# Designing a nanobody against a Haladaptatus ArsR family regulator

The target is an ArsR family transcriptional regulator from Haladaptatus, possibly a single domain of it: MSQGAGVRPNDESNHFDVFEVFDVITQQTRKDLIADIVGHPKGMPSMKELQYLNPDVDRTTILGHLRKLMDANVVDSVAFPDGQRPDEGPYKFYYITERARELFDKNGIFDPDVRRPLYAQVEKPADVKHAEELARPQLE

The starting binder is a nanobody (VHH) of 113 residues: DVQLVESGGGLVQPGGSLRLSCAASESILSLNRMAWYRQGPGEQRELVAVIFSGGSTSYADSVKGRFTISRDNAKNMVYLLMSNLRPEDTAVYYCNRLWGAPWGQGTQVTVSS

A model of the two together, with the target as the first chain:
Amino acid sequence: MSQGAGVRPNDESNHFDVFEVFDVITQQTRKDLIADIVGHPKGMPSMKELQYLNPDVDRTTILGHLRKLMDANVVDSVAFPDGQRPDEGPYKFYYITERARELFDKNGIFDPDVRRPLYAQVEKPADVKHAEELARPQLE
Amino acid sequence: DVQLVESGGGLVQPGGSLRLSCAASESILSLNRMAWYRQGPGEQRELVAVIFSGGSTSYADSVKGRFTISRDNAKNMVYLLMSNLRPEDTAVYYCNRLWGAPWGQGTQVTVSS
């Protein structure tokens, strides 16, 4: 893109900058979303499940925070392919990237063994329980 | 991270009441999800109540109708008002962010006749 002493505009497609990651994960709502993803029994909540756990944060705000986490390669998403989507329930799910998981482990933060038992204690209505129980699409 | 200090525990008779307090080291306005947990002798820690920044609350079935969680953002305080206490409520009570770690010292509640 901009040549010479310029910026590399496409570096972000496979980017994982530790300083950027720590910067984006300090915001409280983004911390809450990471904790929700880590605490999920499949590690892959849908938007419905994230909204349930964040009732005082609107959907657009949640999406904006997820986008920032995805831009920093902390979170990614996966969806059922067309033709394999369930008739009812969510079809897209969010998960912690392998690189982010490694960084968290090295720093002793967002430990799944701490978070998952606590997540399991939350009472959930039937539709949220259904979303939690759906099989997840394969990563790739 | 924010430091949270629990207080207000003690010995109480069955049917009695206590109010637990949780003092935060910094403003709780940015803490979207605050919770009380408890751990009885030989038991796993369990979630008791949650309060969200907008005032929404959630309770464990075992305490619904008896316990009330509240927050005072101006004083950086979260409270748990416990009424009609039973021996089964005997536990160390902890305040934390929902899914938070690490845990503080907690405050002991003992319900005994």

All structures and binding outcomes here are computed predictions, not assay results. Numbering runs sequentially along each chain and follows no antibody scheme.

The site on the target includes a helical stretch bearing Asp32 and Asp36, a loop running through Pro55 and Asp56, and a helix carrying Arg115, Leu118 and Tyr119. At the start, the binder's CDR1 meets the acidic stretch, CDR2 lies against the loop, and CDR3 joins framework residues around Leu118. Each variant adds one mutation to the best design so far, called the parent.

## 1. Ser56Thr

As a result of Ser56Thr, predicted affinity increases. Ser56, in the binder's CDR2, hydrogen-bonds to the target's Asp56. Threonine keeps that bond and also packs against the target's Pro55. Its extra methyl group probably adds nonpolar contact without giving up the hydroxyl that suits the aspartate. This variant becomes the parent.

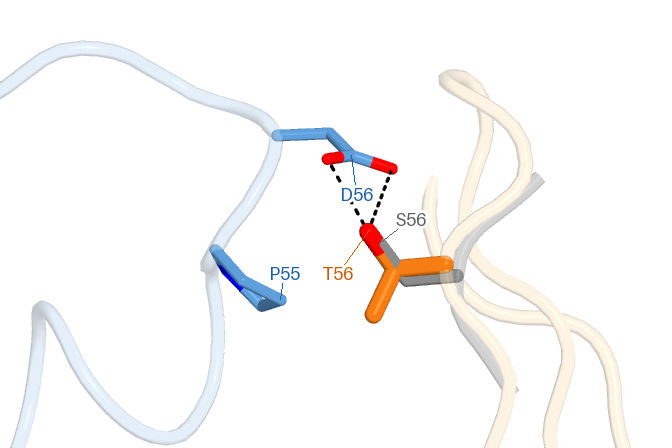
Ser56Thr beside the target's Pro55 and Asp56, with the old side chain in gray, the new one in orange and target residues in blue. These views use one predicted model apiece and draw its polar contacts as dashes; the text counts only contacts that most of the models share.

## 2. Gly54Asn

With Gly54Asn, predicted binding deteriorates. Gly54, also in CDR2, uses its backbone to hydrogen-bond to the target's Asp56. Asparagine rests against Asp56, but the backbone bond disappears, and the new contact seems a poor substitute. The parent keeps glycine.

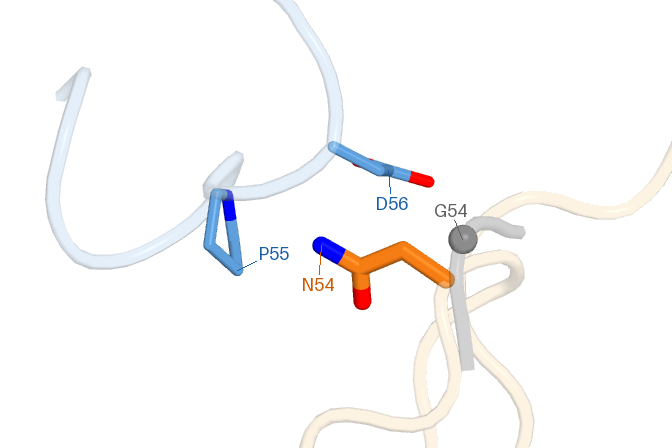
Gly54Asn with the target's Pro55 and Asp56.

## 3. Phe52Leu

Introducing Phe52Leu is expected to lower binding sharply. The binder's Phe52, in CDR2, packs against the target's Pro55 and Asp56. With leucine, the complex cannot be modelled reliably, so there are no new contacts to inspect. Aromatic faces pair well with proline rings, and leucine may be unable to reproduce that fit. Phe52 stays.

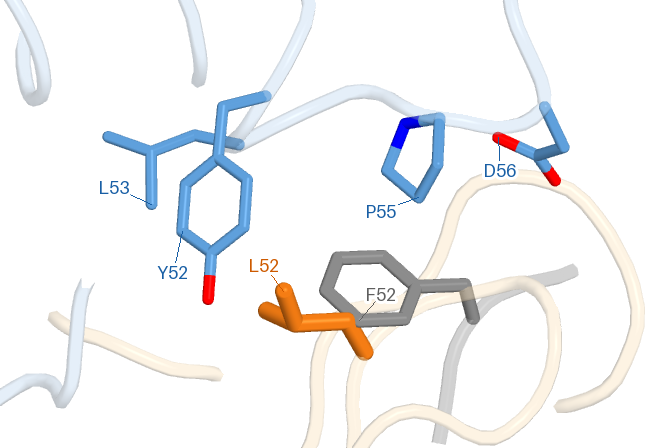
Phe52Leu with the target's Tyr52, Leu53, Pro55 and Asp56.

## 4. Phe52Ile

Once Phe52Ile is made, the binder is predicted to grip the target far more loosely than the parent does. Again, no dependable binding arrangement emerges. Isoleucine is hydrophobic but branched instead of flat, which suggests that hydrophobicity alone cannot replace the ring against the target's Pro55. The parent is unchanged.

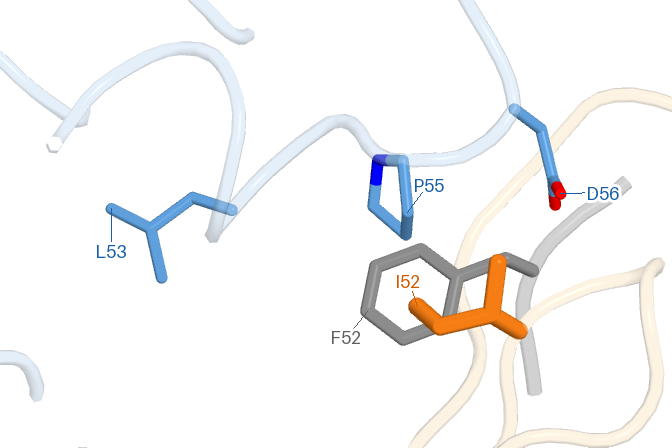
Phe52Ile with the target's Leu53, Pro55 and Asp56.

## 5. Arg33Tyr

Carrying Arg33Tyr, the binder forms a much weaker predicted interaction than the parent. Arg33, in CDR1, makes salt bridges to the target's Asp32 and Asp36, packs against Asp32, and hydrogen-bonds to the backbone of Asp32 and Leu53. The tyrosine variant has no trustworthy placement on the target. A neutral ring presumably cannot stand in for a positive group that donates hydrogen bonds in several directions. Arginine is retained.

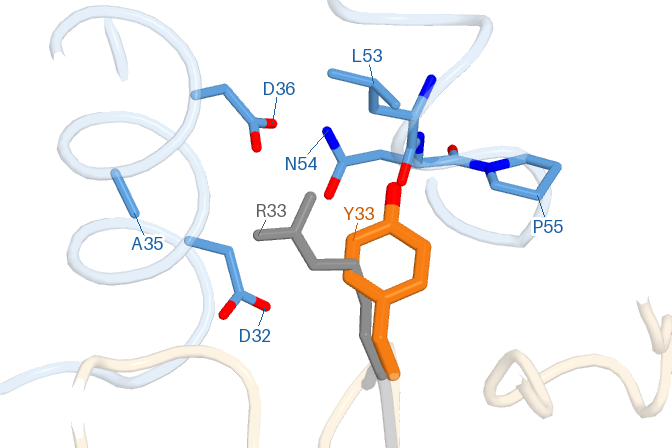
Arg33Tyr laid onto the parent's pose, near the target's Asp32, Asp36, Leu53 and Asn54.

## 6. Trp99Phe

The Trp99Phe mutation greatly boosts predicted affinity. Trp99, in CDR3, sits among the target's Ala35, Leu53, Leu118, Tyr119 and Val122. It hydrogen-bonds to Asp36 and, through its backbone, to Arg115. Phenylalanine gives up the Asp36 bond and the Ala35 contact but keeps the rest, while the binder's framework Leu47 gains packing against the target's Val122.

The smaller ring may fit this largely hydrophobic pocket better and let the framework settle closer, though the contacts alone do not explain so large a gain. This variant is the new parent.

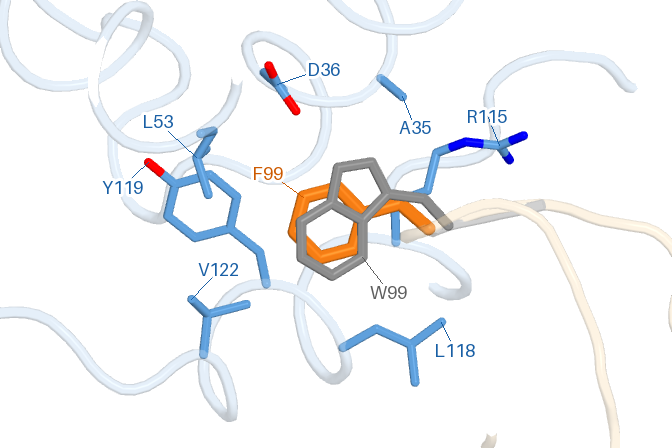
Trp99Phe among the target's Ala35, Asp36, Leu53, Arg115, Leu118, Tyr119 and Val122.

## 7. Arg33Leu

As a result of Arg33Leu, predicted affinity falls steeply. In this parent, the binder's Arg33 still bridges the target's Asp32 and Asp36, and it also hydrogen-bonds to Asn54. Leucine can do neither, and the model finds no convincing complex. Together with the tyrosine result, this suggests that the acidic patch needs a charged, hydrogen-bonding partner. Arg33 remains.

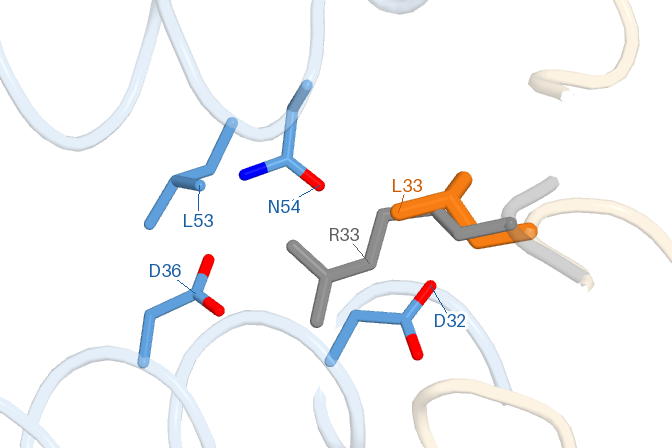
Arg33Leu laid onto the parent's pose, near the target's Asp32, Asp36, Leu53 and Asn54.

## 8. Gly54Leu

For Gly54Leu, predicted binding holds about steady. Leucine preserves the binder's backbone hydrogen bond to the target's Asp56 and adds packing against the same residue. There is evidently room for a side chain, so bulk alone is unlikely to explain the asparagine result. The backbone bond looks more important. With no clear gain, the parent keeps glycine.

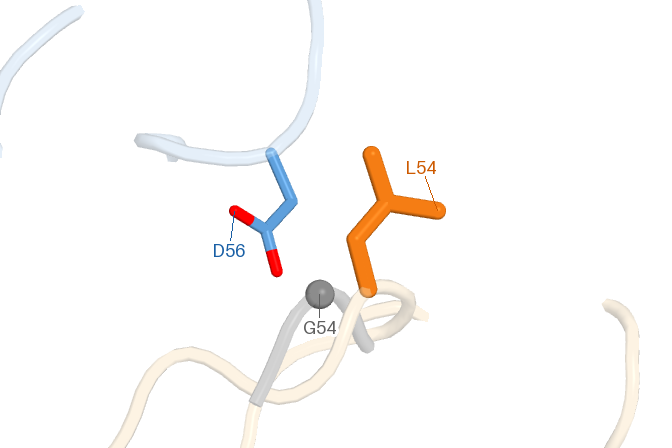
Gly54Leu with the target's Asp56.

## 9. Phe52Tyr

Introducing Phe52Tyr is expected to leave binding essentially intact. The binder's Phe52 packs against the target's Pro55 in this parent, and tyrosine contacts both Pro55 and Asp56. Elsewhere, the binder's Asn32 gains packing on the target's Val57, while its Leu47 loses contact with Val122 and its Lys64 loses a salt bridge to Glu123. Keeping the aromatic ring seems to preserve what matters here. The variant is not carried forward.

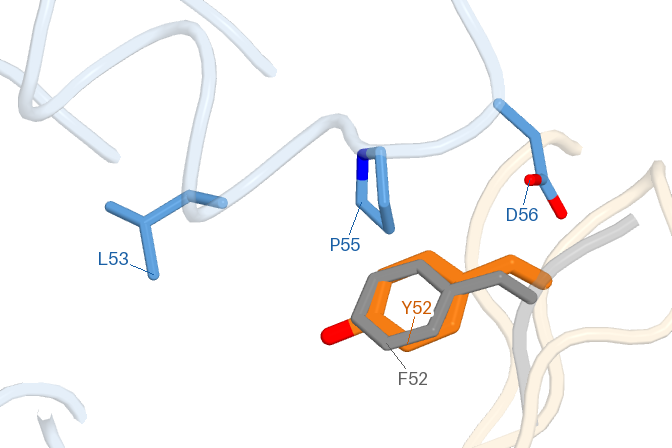
Phe52Tyr with the target's Leu53, Pro55 and Asp56.

## 10. Phe52Val

Once Phe52Val is made, the binder is predicted to hold the target more loosely than the parent does. Valine still reaches the target's Pro55 and also touches Asp56, and the binder's Ser53 gains a hydrogen bond to Asp56. Even so, a small branched group probably covers the proline less well than a ring.

The penalty is milder than with leucine or isoleucine, but those were tested in an earlier parent, so the comparison is indirect. Phenylalanine stays.

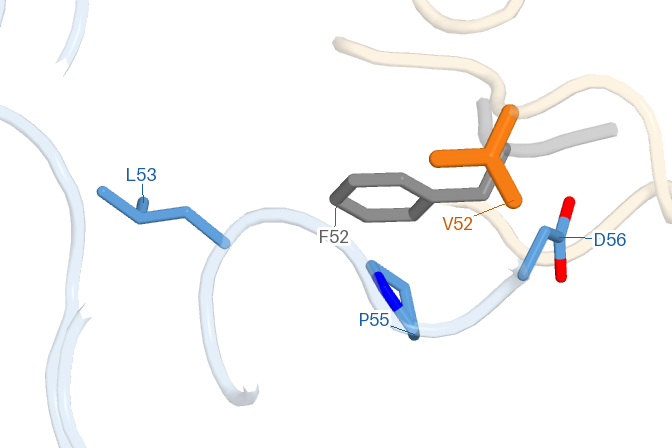
Phe52Val with the target's Leu53, Pro55 and Asp56.

## 11. Tyr59Phe

Carrying Tyr59Phe, the binder forms a predicted interaction that roughly matches the parent's. Tyr59, in CDR2, only grazes the target's Glu123, and phenylalanine does the same. The hydroxyl appears to contribute little at this edge of the interface, and the parent is kept.

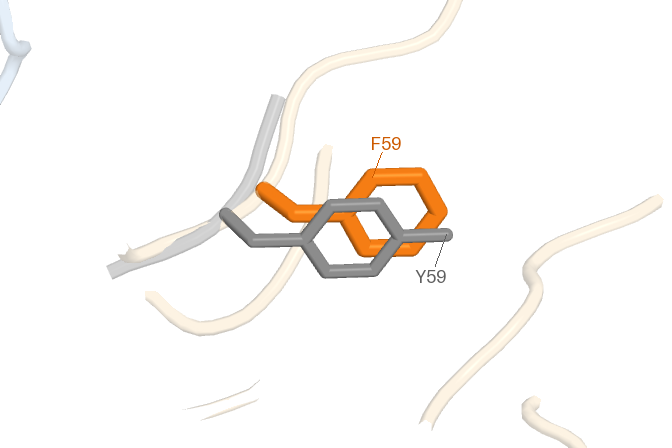
Tyr59Phe, with no target residue close enough to be drawn.

## 12. Ala101Gly

The Ala101Gly mutation compromises predicted affinity. Ala101, in CDR3, lightly brushes the target's Val114 and Arg115, whereas glycine makes no consistent contact. So faint a contact hardly explains the decline by itself. Glycine may also make the loop around the binder's Phe99 more flexible and costlier to order. The parent keeps alanine.

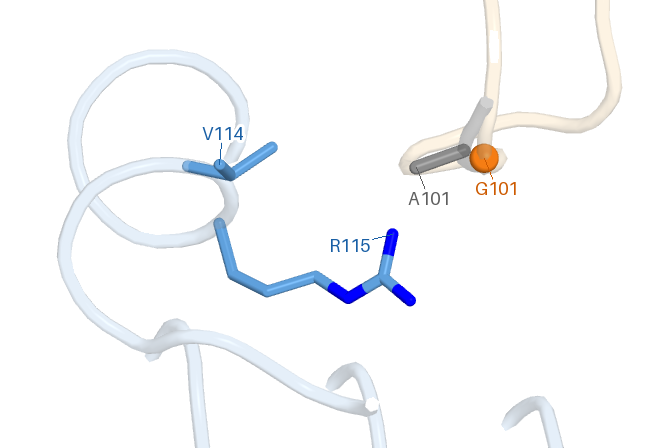
Ala101Gly with the target's Val114 and Arg115.

## 13. Gly54Asn

As a result of Gly54Asn, now in the parent containing Phe99, predicted affinity drops sharply. As before, packing against the target's Asp56 replaces the backbone hydrogen bond. The binder's Asn32 also gains packing on Asp56, and its Ser53 gains a hydrogen bond to it, but these apparently do not compensate. Glycine is retained.

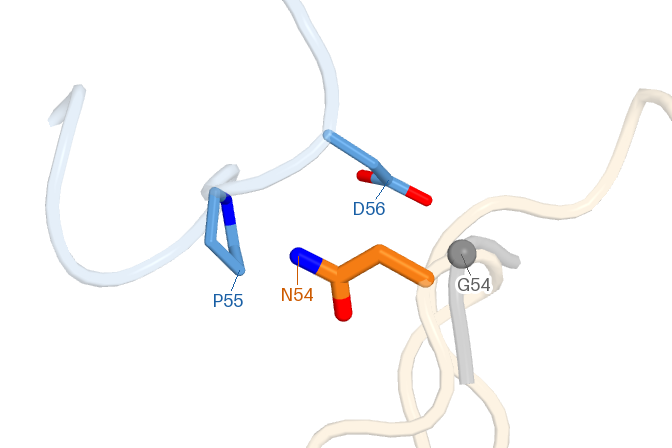
Gly54Asn beside the target's Pro55 and Asp56.

## 14. Ala101Glu

With Ala101Glu, predicted binding improves. Where alanine only skims the target, glutamate forms a salt bridge with the target's Arg115, hydrogen-bonds to the backbone of Phe110 and packs against Ile109. Its length and negative charge seem well suited to reaching these unused partners.

Elsewhere, the binder's Ser53 gains a hydrogen bond to the target's Asp56, while its Asn32 loses one to Thr29 and its Arg45 loses a backbone bond to Gln121. The Ser53 bond also appears in variants predicted to bind more weakly, so glutamate's own contacts are the likelier source of the gain. This variant becomes the parent.

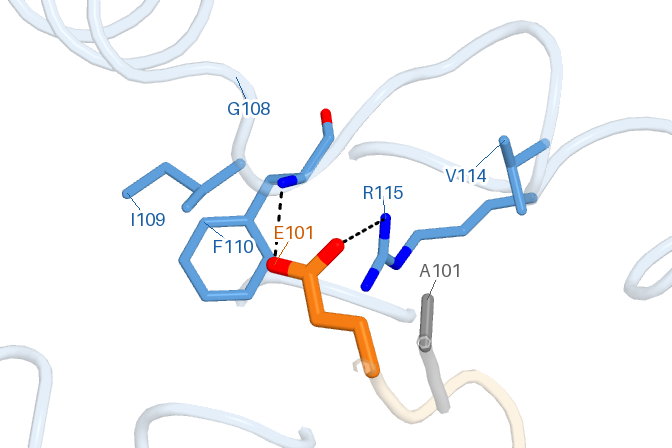
Ala101Glu with the target's Gly108, Ile109, Phe110, Val114 and Arg115.

## 15. Gly54Asn

Introducing Gly54Asn into the parent containing Glu101 is expected to lower binding greatly. The backbone bond to the target's Asp56 is lost again, and asparagine makes only glancing contact with Pro55. The binder's Phe52 gains packing on the target's Leu53, while its Arg97 trades a salt bridge with Asp32 for packing on Gln28.

In every parent tested, asparagine's predicted penalty comes with loss of the backbone bond, although the contacts do not show why leucine keeps that bond and asparagine does not. The parent stands.

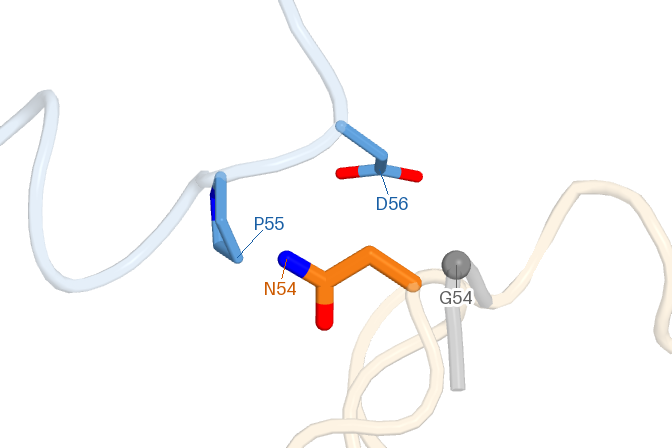
Gly54Asn near the target's Pro55 and Asp56.

## The final design

The best design is variant 14, which carries Ser56Thr, Trp99Phe and Ala101Glu. It is predicted to bind far better than the starting nanobody, with a confidently modelled interface.

Its sequence is: DVQLVESGGGLVQPGGSLRLSCAASESILSLNRMAWYRQGPGEQRELVAVIFSGGTTSYADSVKGRFTISRDNAKNMVYLLMSNLRPEDTAVYYCNRLFGEPWGQGTQVTVSS

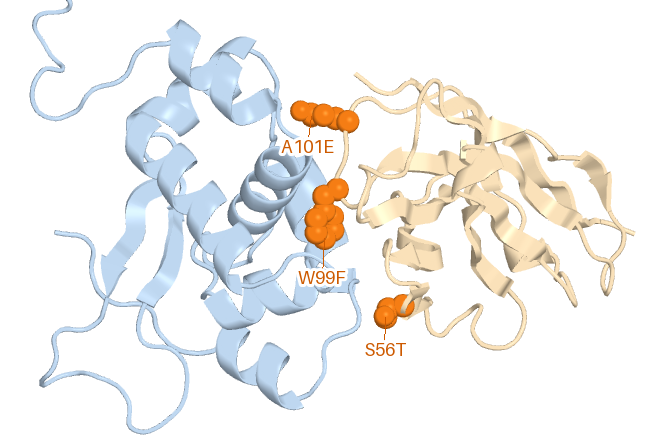
The whole final complex, with the target in pale blue, the binder in pale orange and the side chains that differ from the start as orange spheres.

## What this target wants from a binder

The predictions favor arginine at binder position 33, facing the target's Asp32 and Asp36. At position 99 they favor phenylalanine over tryptophan, packed against the target's Ala35, Leu118, Tyr119 and Val122. At position 101 they favor glutamate, which reaches the target's Arg115 and the Phe110 backbone.

Along the target's Pro55 and Asp56, the preference is for an aromatic ring at binder position 52 and a residue at 54 that preserves the backbone hydrogen bond, as glycine and leucine do. Threonine is favored over serine at 56, although its contacts are not evident in the final model. Position 59 accepts either tyrosine or phenylalanine.

The binder's framework also takes part, with Tyr37 and Trp103 against the target's Leu118, Leu47 against Gln121 and Val122, and Lys64 paired with Glu123. These positions were not varied, so their importance is untested.

The predictions argue against uncharged hydrophobic replacements for the binder's Arg33, branched aliphatic side chains at 52, asparagine at 54 and glycine at 101.